The target is a TetR C-terminal (Proteobacteria type) domain-containing transcriptional regulator from the Terrabacteria group.

Target sequence: MNTAAANETPAEQIKYIALGALEDVRRQPEVFRFYLNLFTQPKLDPVVAKYSKMLMDEQARQFEVQTEMFKKLGVKNPRKRSLYFSSTLQGIMLMFSTYPDNFPLEEVKAQIIEEFCCL

Starting binder sequence: MSEEEEREVQKPLEVLRSAGVKYVLEQRAAEGGREEPSPEEVASLEEQFDRSPMIQFVARELRREAAERQ

Folding the sequences together gives this model.
């Protein structure tokens, strides 16, 4: 848990989630693709299947924390907005991880921040 | 933590790291056609996975579970 986040506005907290995720995929797109494969096809490697559940449970917990940020931001339907944010962010990460040399990550990063963190 | 508890944590982490490294090397081979990675490439990938937030989270959870068995 990042203690600096306790002093941040909900908009800043959401912004930092996006920035952190996008920096992780920028630095290690191949590592991200492995974890994506682990989540989407957990039964292909039964030796690691236990860890996909452990990771999915943690993602579910983090999603509830993220949804609370949208509730504090005052959006009309926080859970739907949080889902839209996560779906958009994951789509960006997938596209960058697949096409890292030609995906305009800085422009798309600015766009997701403008969409979700400036209202 | 005992040596046996540490082995209980390290063996699963080695399995997860090895699965990730194998996956990435297979993807690189399919994309670039290279079949034999250098030792430096393998070591770099091992380090990348060890530093990844997901392996670090799994390590913390396995250590927590091992401590609860006391």
């Amino acid at each position: 848990m990042n203690t600096a986040a306790a002093n941040e506005t909900p908009a800043e907290q959401i912004k930092y989630i996006a920035l952190g995720a996008l920096e992780d995929v920028r630095r290690q797109p191949e590592v991200f693709r492995f974890y994506l494969n682990l989540f989407t096809q957990p039964k292909l490697d039964p030796v690691v299947a236990k860890y996909s559940k452990m990771l999915m449970d943690e993602q579910a917990r983090q999603f509830e924390v993220q949804t609370e940020m949208f509730k504090k931001l005052g959006v009309k339907n926080p859970r739907k907005r949080s889902l839209y944010f996560s779906s958009t962010l994951q789509g960006i990460m997938l596209m960058f991880s697949t096409y890292p040399d030609n995906f305009p990550l800085e422009e798309v990063k600015a766009q997701i921040i403008e969409e979700f963190c400036c209202l | 933590m005992s040596e046996e508890e540490e082995r209980e944590v390290q063996k699963p982490l080695e399995v997860l790291r090895s699965a990730g490294v194998k996956y990435v090397l297979e993807q690189r081979a399919a994309e670039g056609g290279r079949e034999e990675p250098s030792p430096e490439e393998v070591a770099s990938l091992e380090e990348q996975f060890d530093r990844s937030p997901m392996i670090q989270f799994v390590a913390r959870e396995l250590r927590r579970e091992a401590a609860e068995r006391q």

Nothing here has been tested at the bench: every structure and every effect on binding is a model's prediction.

The first design makes the change V24K in the binder's first helix, where Val24 rests against the target's Glu30. In the prediction, V24K appears severely detrimental to binding. The model cannot place the binder reliably, so there are no new contacts to inspect. Lysine might have paired with Glu30, but the binder's Arg28 already does, and a long, charged side chain may fit poorly here. The starting design remains the incumbent, the best so far.

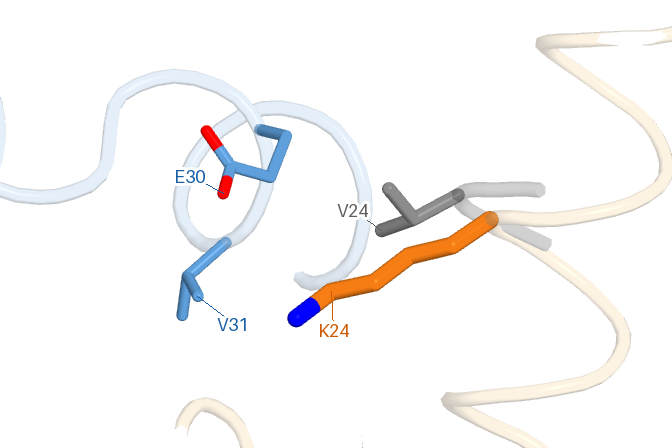
V24K near the target's Glu30 and Val31, with the old side chain in gray, the new one in orange and target residues in blue. Only one of the repeated predictions is pictured each time, with dashes for its possible hydrogen bonds; only those that persist from model to model count as bonds in the text.

Next, V24L is paired with F49Y. Phe49, in the binder's second helix, lies against a hydrophobic patch formed by the target's Val31, Phe34 and Tyr35. Here's my read on the predictions for this pair: probably a large loss in affinity. Again, no dependable binding mode emerges. Both changes add bulk and could crowd the interface, though their effects cannot be separated.

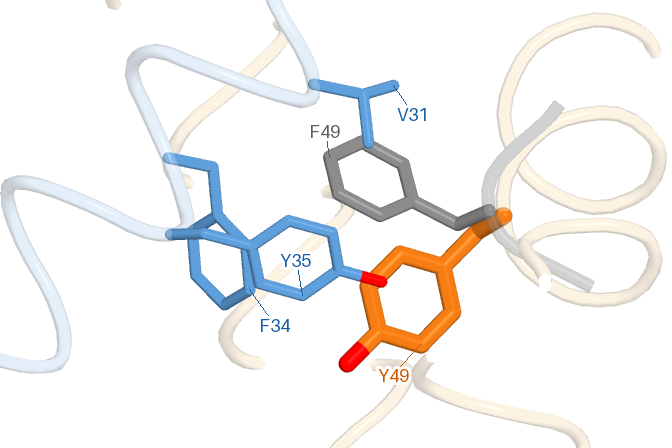
F49Y with the target's Val31, Phe34 and Tyr35.

G20Y and L62F alter the binder's first and third helices, where Gly20 grazes the target's Phe34 and Leu62 grazes its Met54. Where these changes are made, predicted affinity falls steeply. The new tyrosine reaches the target's Val31 and Phe34, and the phenylalanine its Lys50 and Met54. However, the binder's Phe49 loses Val31 and Tyr35, and its Leu16 loses Phe34. The added rings may be displacing existing packing.

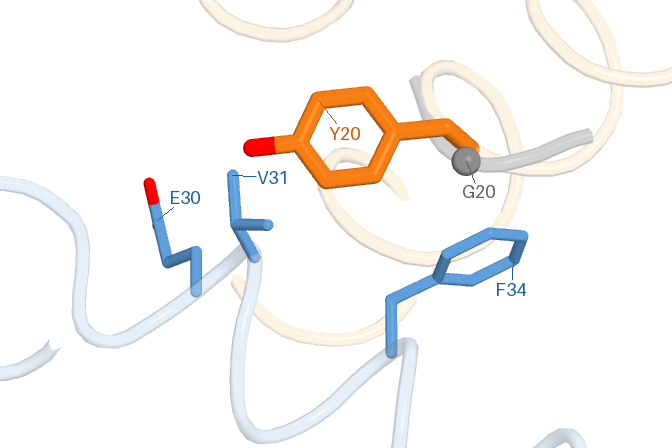
G20Y with the target's Glu30, Val31 and Phe34.

I55E puts a charge in the binder's third helix, where Ile55 only brushes the target's Tyr35. Carrying I55E, the binder forms a predicted interaction that roughly matches the incumbent's. Glutamate is just as peripheral, which may be why the charge is tolerated. The hydrogen bond from the binder's Ser52 to Tyr35 disappears without evident cost. The incumbent stays.

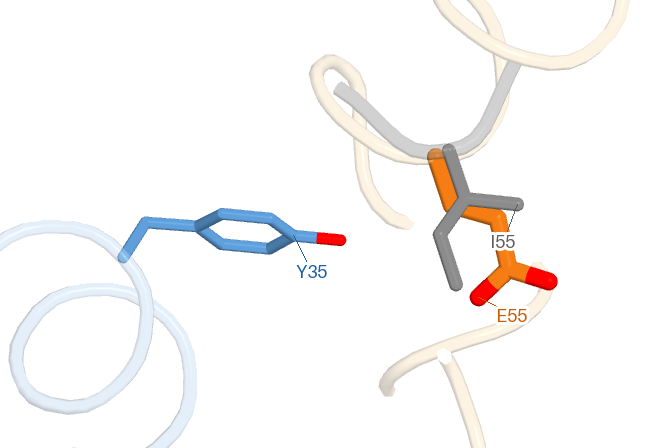
I55E beside the target's Tyr35.

S52L replaces that serine, which sits in a binder loop and hydrogen-bonds to the target's Tyr35. The change appears highly detrimental to modelled binding. Leucine settles against the target's Val31 and Tyr35, while the binder's Phe49 loses Tyr35, Leu16 loses Phe34, and Gln48 loses its backbone hydrogen bond to the target's Gln28. Since the serine's bond proved expendable with I55E, leucine's bulk is the likelier problem.

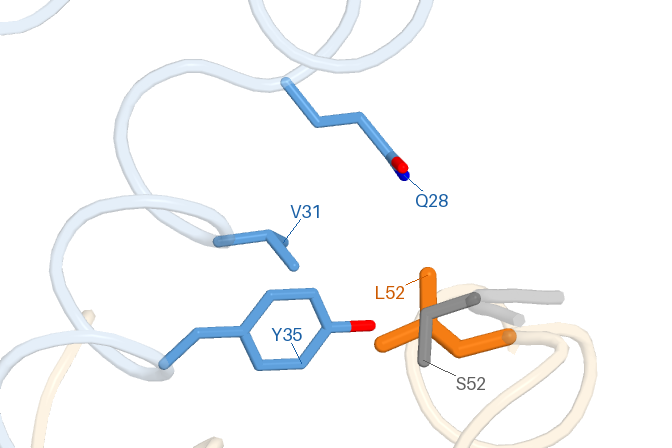
S52L with the target's Gln28, Val31 and Tyr35.

M54P and E61K both fall in the third helix. The binder's Met54 touches the target's Tyr35, Phe39 and Leu55, and Glu61 leans on the target's own Met54. My read on the computed result is a probable gain in affinity. Proline keeps Tyr35 and Leu55, lysine keeps the methionine contact, and the binder's Phe57 now also reaches Leu55. Proline often suits the first turn of a helix and may steady it here, while lysine could complement nearby target acids. Both changes enter the new incumbent.

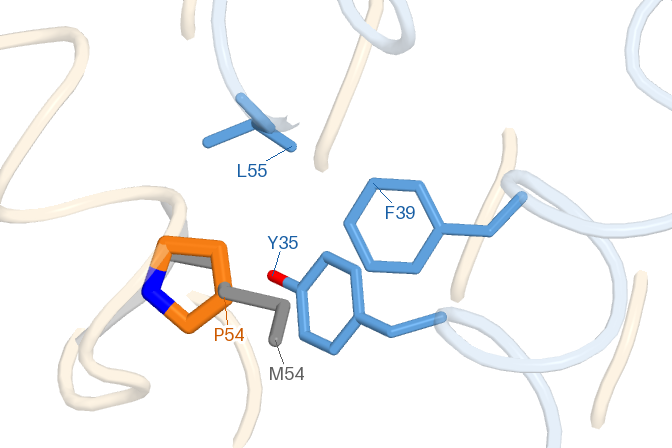
M54P with the target's Tyr35, Phe39 and Leu55.

The next design combines Q48D and P54I. The binder's Gln48 lies against the target's Gln28, and Pro54 against its Tyr35 and Leu55. With these changes, predicted affinity drops. Aspartate stays on Gln28 and adds a backbone hydrogen bond, while isoleucine keeps both of proline's partners. The contacts do not explain the loss, but giving up proline's rigidity might.

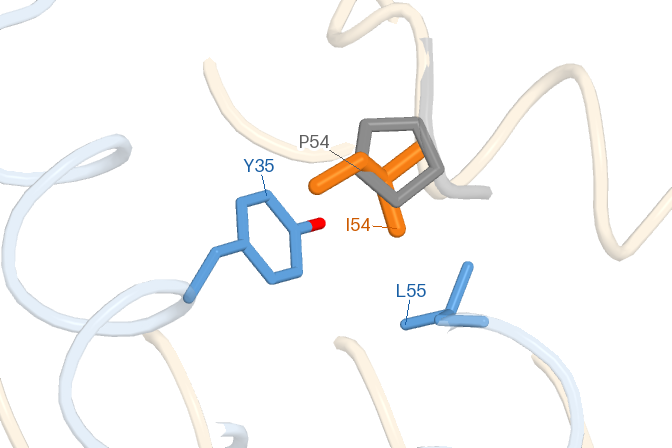
P54I with the target's Tyr35 and Leu55.

Q27G removes a first-helix side chain that skims the target's Arg33, and F49E replaces the ring covering its Val31, Phe34 and Tyr35. Carrying both, the binder is predicted to interact far more weakly than the incumbent. The model finds no convincing placement. Burying a carboxylate against a hydrophobic patch is costly, and glycine can loosen a helix, so either could be responsible.

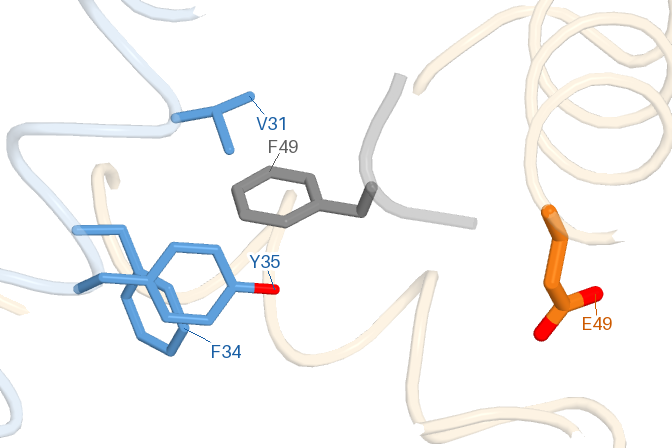
F49E, overlaid on the earlier design's pose, with the target's Val31, Phe34 and Tyr35.

P12F and Y23H change the first helix, where Pro12 meets the target's Tyr51 and Tyr23 spans its Arg33, Phe34 and Asn37. The pair appears detrimental to predicted binding. Phenylalanine touches Tyr51 and the target's Leu55, but the binder's Leu16 loses contact with Tyr51, and histidine retains only Phe34. The smaller ring at position 23 may cover too little surface, although the rearrangement around position 12 could also matter.

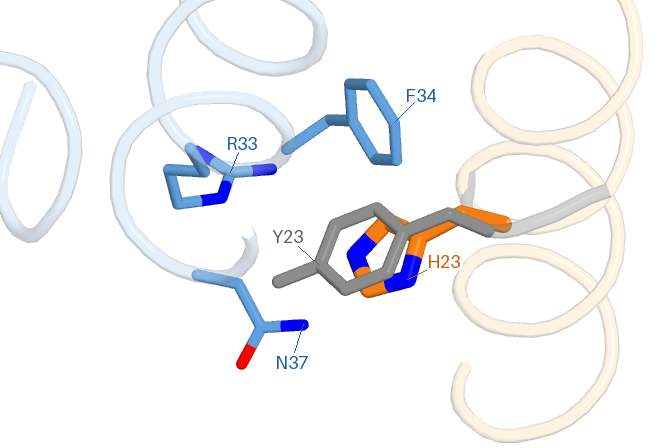
Y23H with the target's Arg33, Phe34 and Asn37.

I55F returns to the binder's isoleucine at the fringe of the target's Tyr35. Here's my read on the model's verdict: probably a gain in affinity. The new ring itself makes little contact, but the binder's Val58 now lies against the target's Tyr51, and Pro12 trades packing on Tyr51 for a backbone hydrogen bond. The benefit may be indirect, through a small shift in how the helices sit. This design becomes the incumbent.

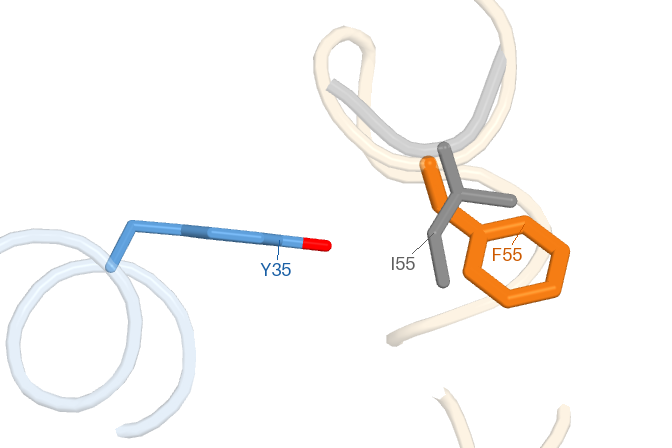
I55F beside the target's Tyr35.

P12E and Y23W replace the proline whose backbone bonds to the target's Tyr51 and the tyrosine lying across its Arg33, Phe34 and Asn37. Where these changes are made, predicted affinity climbs. Glutamate keeps the backbone bond, adds another hydrogen bond to Tyr51 and forms a salt bridge with the target's Lys50. Tryptophan holds all three of tyrosine's partners with a broader ring. Charge pairing and wider coverage could each contribute, and both changes pass into the incumbent.

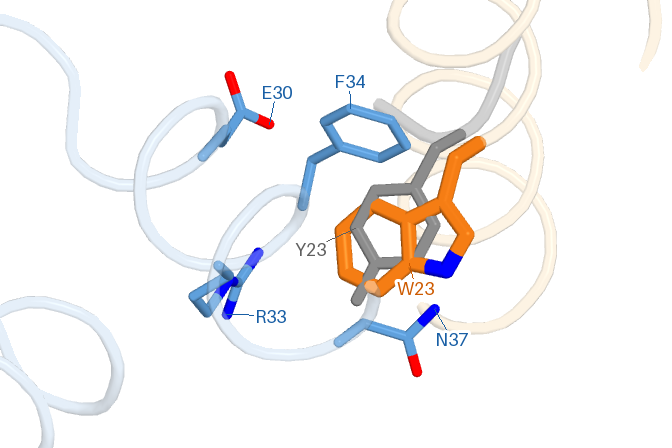
Y23W with the target's Glu30, Arg33, Phe34 and Asn37.

V15I and R51E alter the edges of the interface. The binder's Val15 lightly touches the target's Val47, Val48 and Tyr51, and Arg51 grazes its Gln28. Carrying this pair, the binder forms a modelled interaction on a par with the incumbent's. Isoleucine remains marginal, and glutamate comes near the target's Arg27 without forming a salt bridge. Both probably engage too little to matter, and neither is kept.

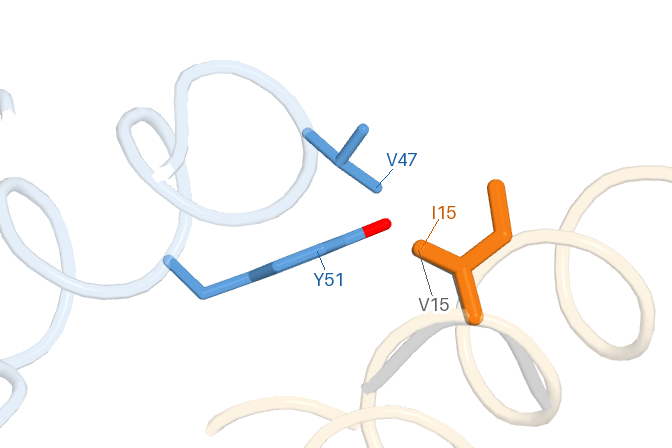
V15I with the target's Val47 and Tyr51.

V15I is tried again, now with E65D, which shortens a third-helix residue that just reaches the target's Met54. The combination appears inconsequential for predicted binding. Isoleucine brushes the same three residues as valine, aspartate has no lasting target contact, and the binder's Lys61 slips off the methionine. These outer contacts seem to contribute little, and the incumbent is unchanged.

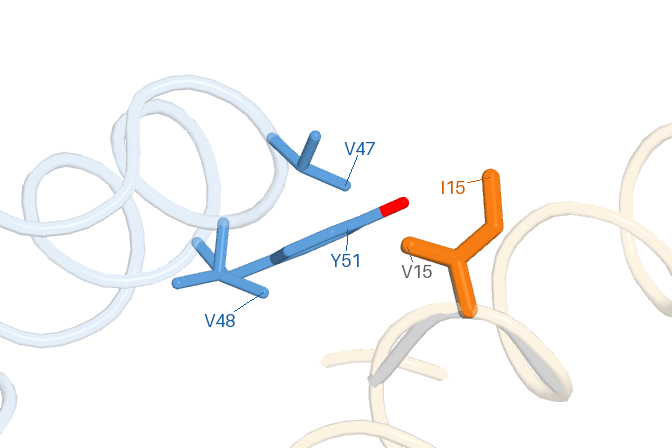
V15I with the target's Val47, Val48 and Tyr51.

F57Y comes with K61E. The binder's Phe57 lies on the target's Met54 and Glu58, and Lys61 on that same methionine. My read on this prediction is that there is probably no real difference. Tyrosine keeps only Glu58, while glutamate maintains the methionine contact. Position 61 seems to accept either charge, hinting that proline mattered more in the earlier M54P and E61K pair, though neither was tried alone. The incumbent stays.

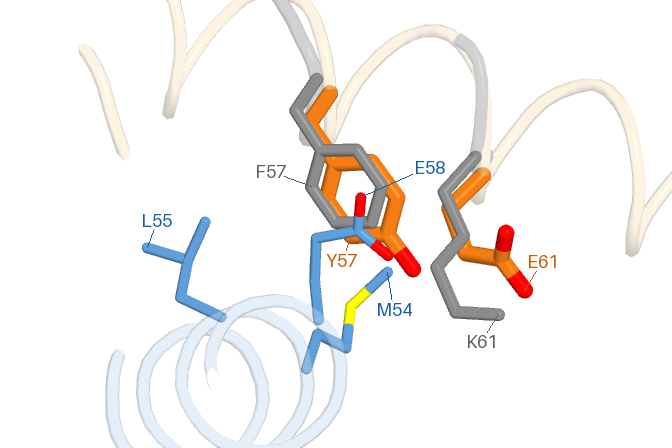
F57Y and K61E with the target's Met54, Leu55 and Glu58.

L45K changes a second-helix leucine in slight contact with the target's Glu30, and V58F enlarges a valine nestled among its Tyr51, Met54 and Leu55. With both made, computed affinity drops sharply. Lysine forms a salt bridge with Glu30 and phenylalanine keeps valine's partners, but the binder's Glu12 loses a hydrogen bond to Tyr51 and Pro54 loses Leu55. The larger ring may wedge the surfaces apart, or losing leucine may disturb the binder's own packing.

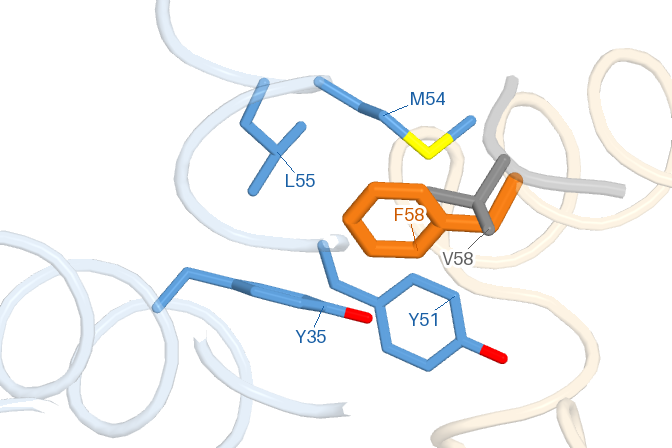
V58F with the target's Tyr35, Tyr51, Met54 and Leu55.

P54I is now paired with F57L, replacing the proline on the target's Tyr35 and Leu55 and the ring on its Met54 and Glu58. Carrying these changes, the binder is expected to interact more weakly than the incumbent. Isoleucine again preserves proline's contacts, whereas leucine shifts to the target's Met1 and Gln62. Both designs containing P54I have lost ground, suggesting that proline's shape matters, although each included a second change.

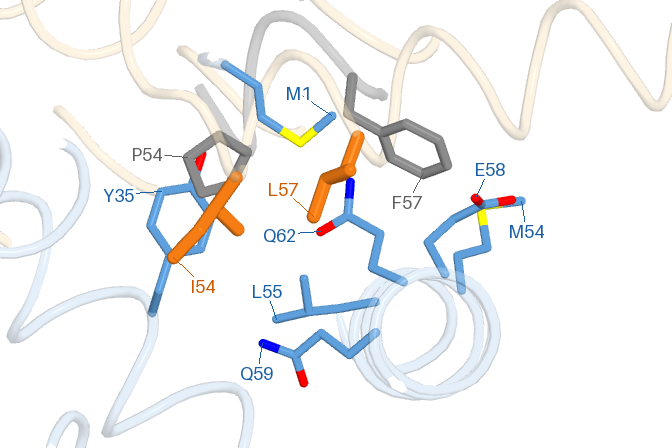
F57L and P54I with target residues including Met1, Tyr35, Met54, Leu55, Glu58 and Gln62.

F49Q and F57S exchange two binder rings for polar side chains. Phe49 covers the target's Val31, Phe34 and Tyr35, and Phe57 its Met54 and Glu58. The pair appears inconsequential for modelled binding. Glutamine rests on Tyr35 and hydrogen-bonds to it as the binder's Ser52 lets go, and the new serine retains Glu58. The binder's Leu16 also reaches Tyr35, and Lys61 forms a salt bridge with the target's Asp57. These gains may offset the lost packing, so neither ring seems indispensable. The incumbent holds.

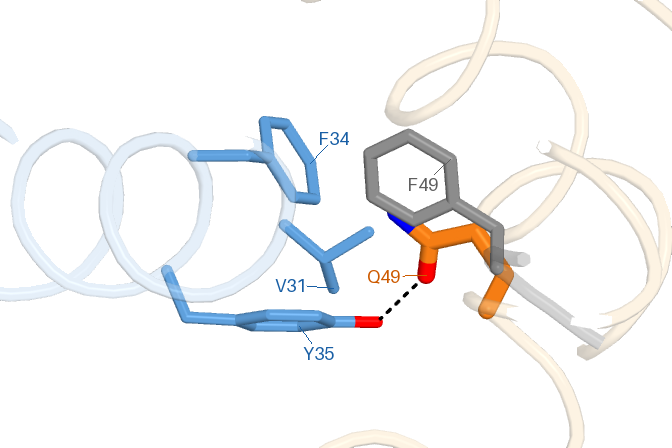
F49Q with the target's Val31, Phe34 and Tyr35.

The best design overall carries P12E, Y23W, M54P, I55F and E61K. It is predicted to bind far better than the starting design, with a confidently modelled interface.

Final binder sequence: MSEEEEREVQKELEVLRSAGVKWVLEQRAAEGGREEPSPEEVASLEEQFDRSPPFQFVARKLRREAAERQ

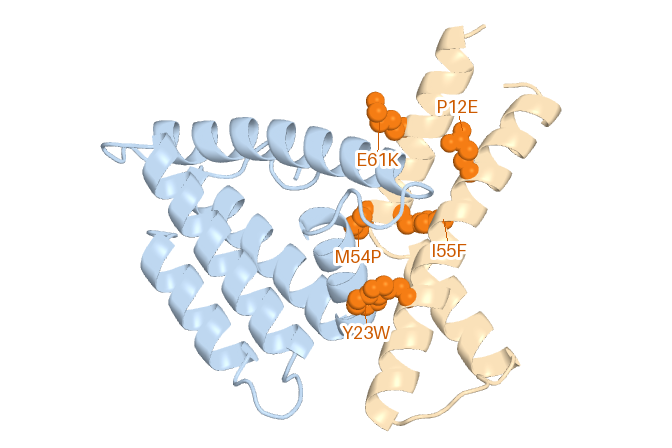
The final complex, with the target in pale blue, the binder in pale orange and side chains that differ from the start as orange spheres.

The predictions favor a binder that closely covers the target's Val31, Phe34 and Tyr35, together with its Tyr51, Met54 and Leu55. On the binder, Leu16 bridges these two patches and a compact Val58 fits the second. Position 49 meets the first with phenylalanine, although neutral glutamine can serve in at least one setting. A broad aromatic at position 23 suits the target's Arg33, Phe34 and Asn37. Around this packing, the favored design pairs the binder's Glu12 with the target's Lys50 and Tyr51, and the binder's Val24 and Arg28 with the target's Glu30. The third helix does best with proline at 54 and phenylalanine at 55, following a small serine at 52, while binder positions 15, 51, 57, 61 and 65 allow some variation.

The clearest things to avoid are lysine at binder position 24 and leucine at 52. From paired changes, and so less certainly, the predictions also discourage bulky rings at 20 and 58, histidine at 23, leucine at 24, tyrosine or glutamate at 49, and isoleucine at 54. On this target, an added contact seems worth little when it displaces the packing already in place.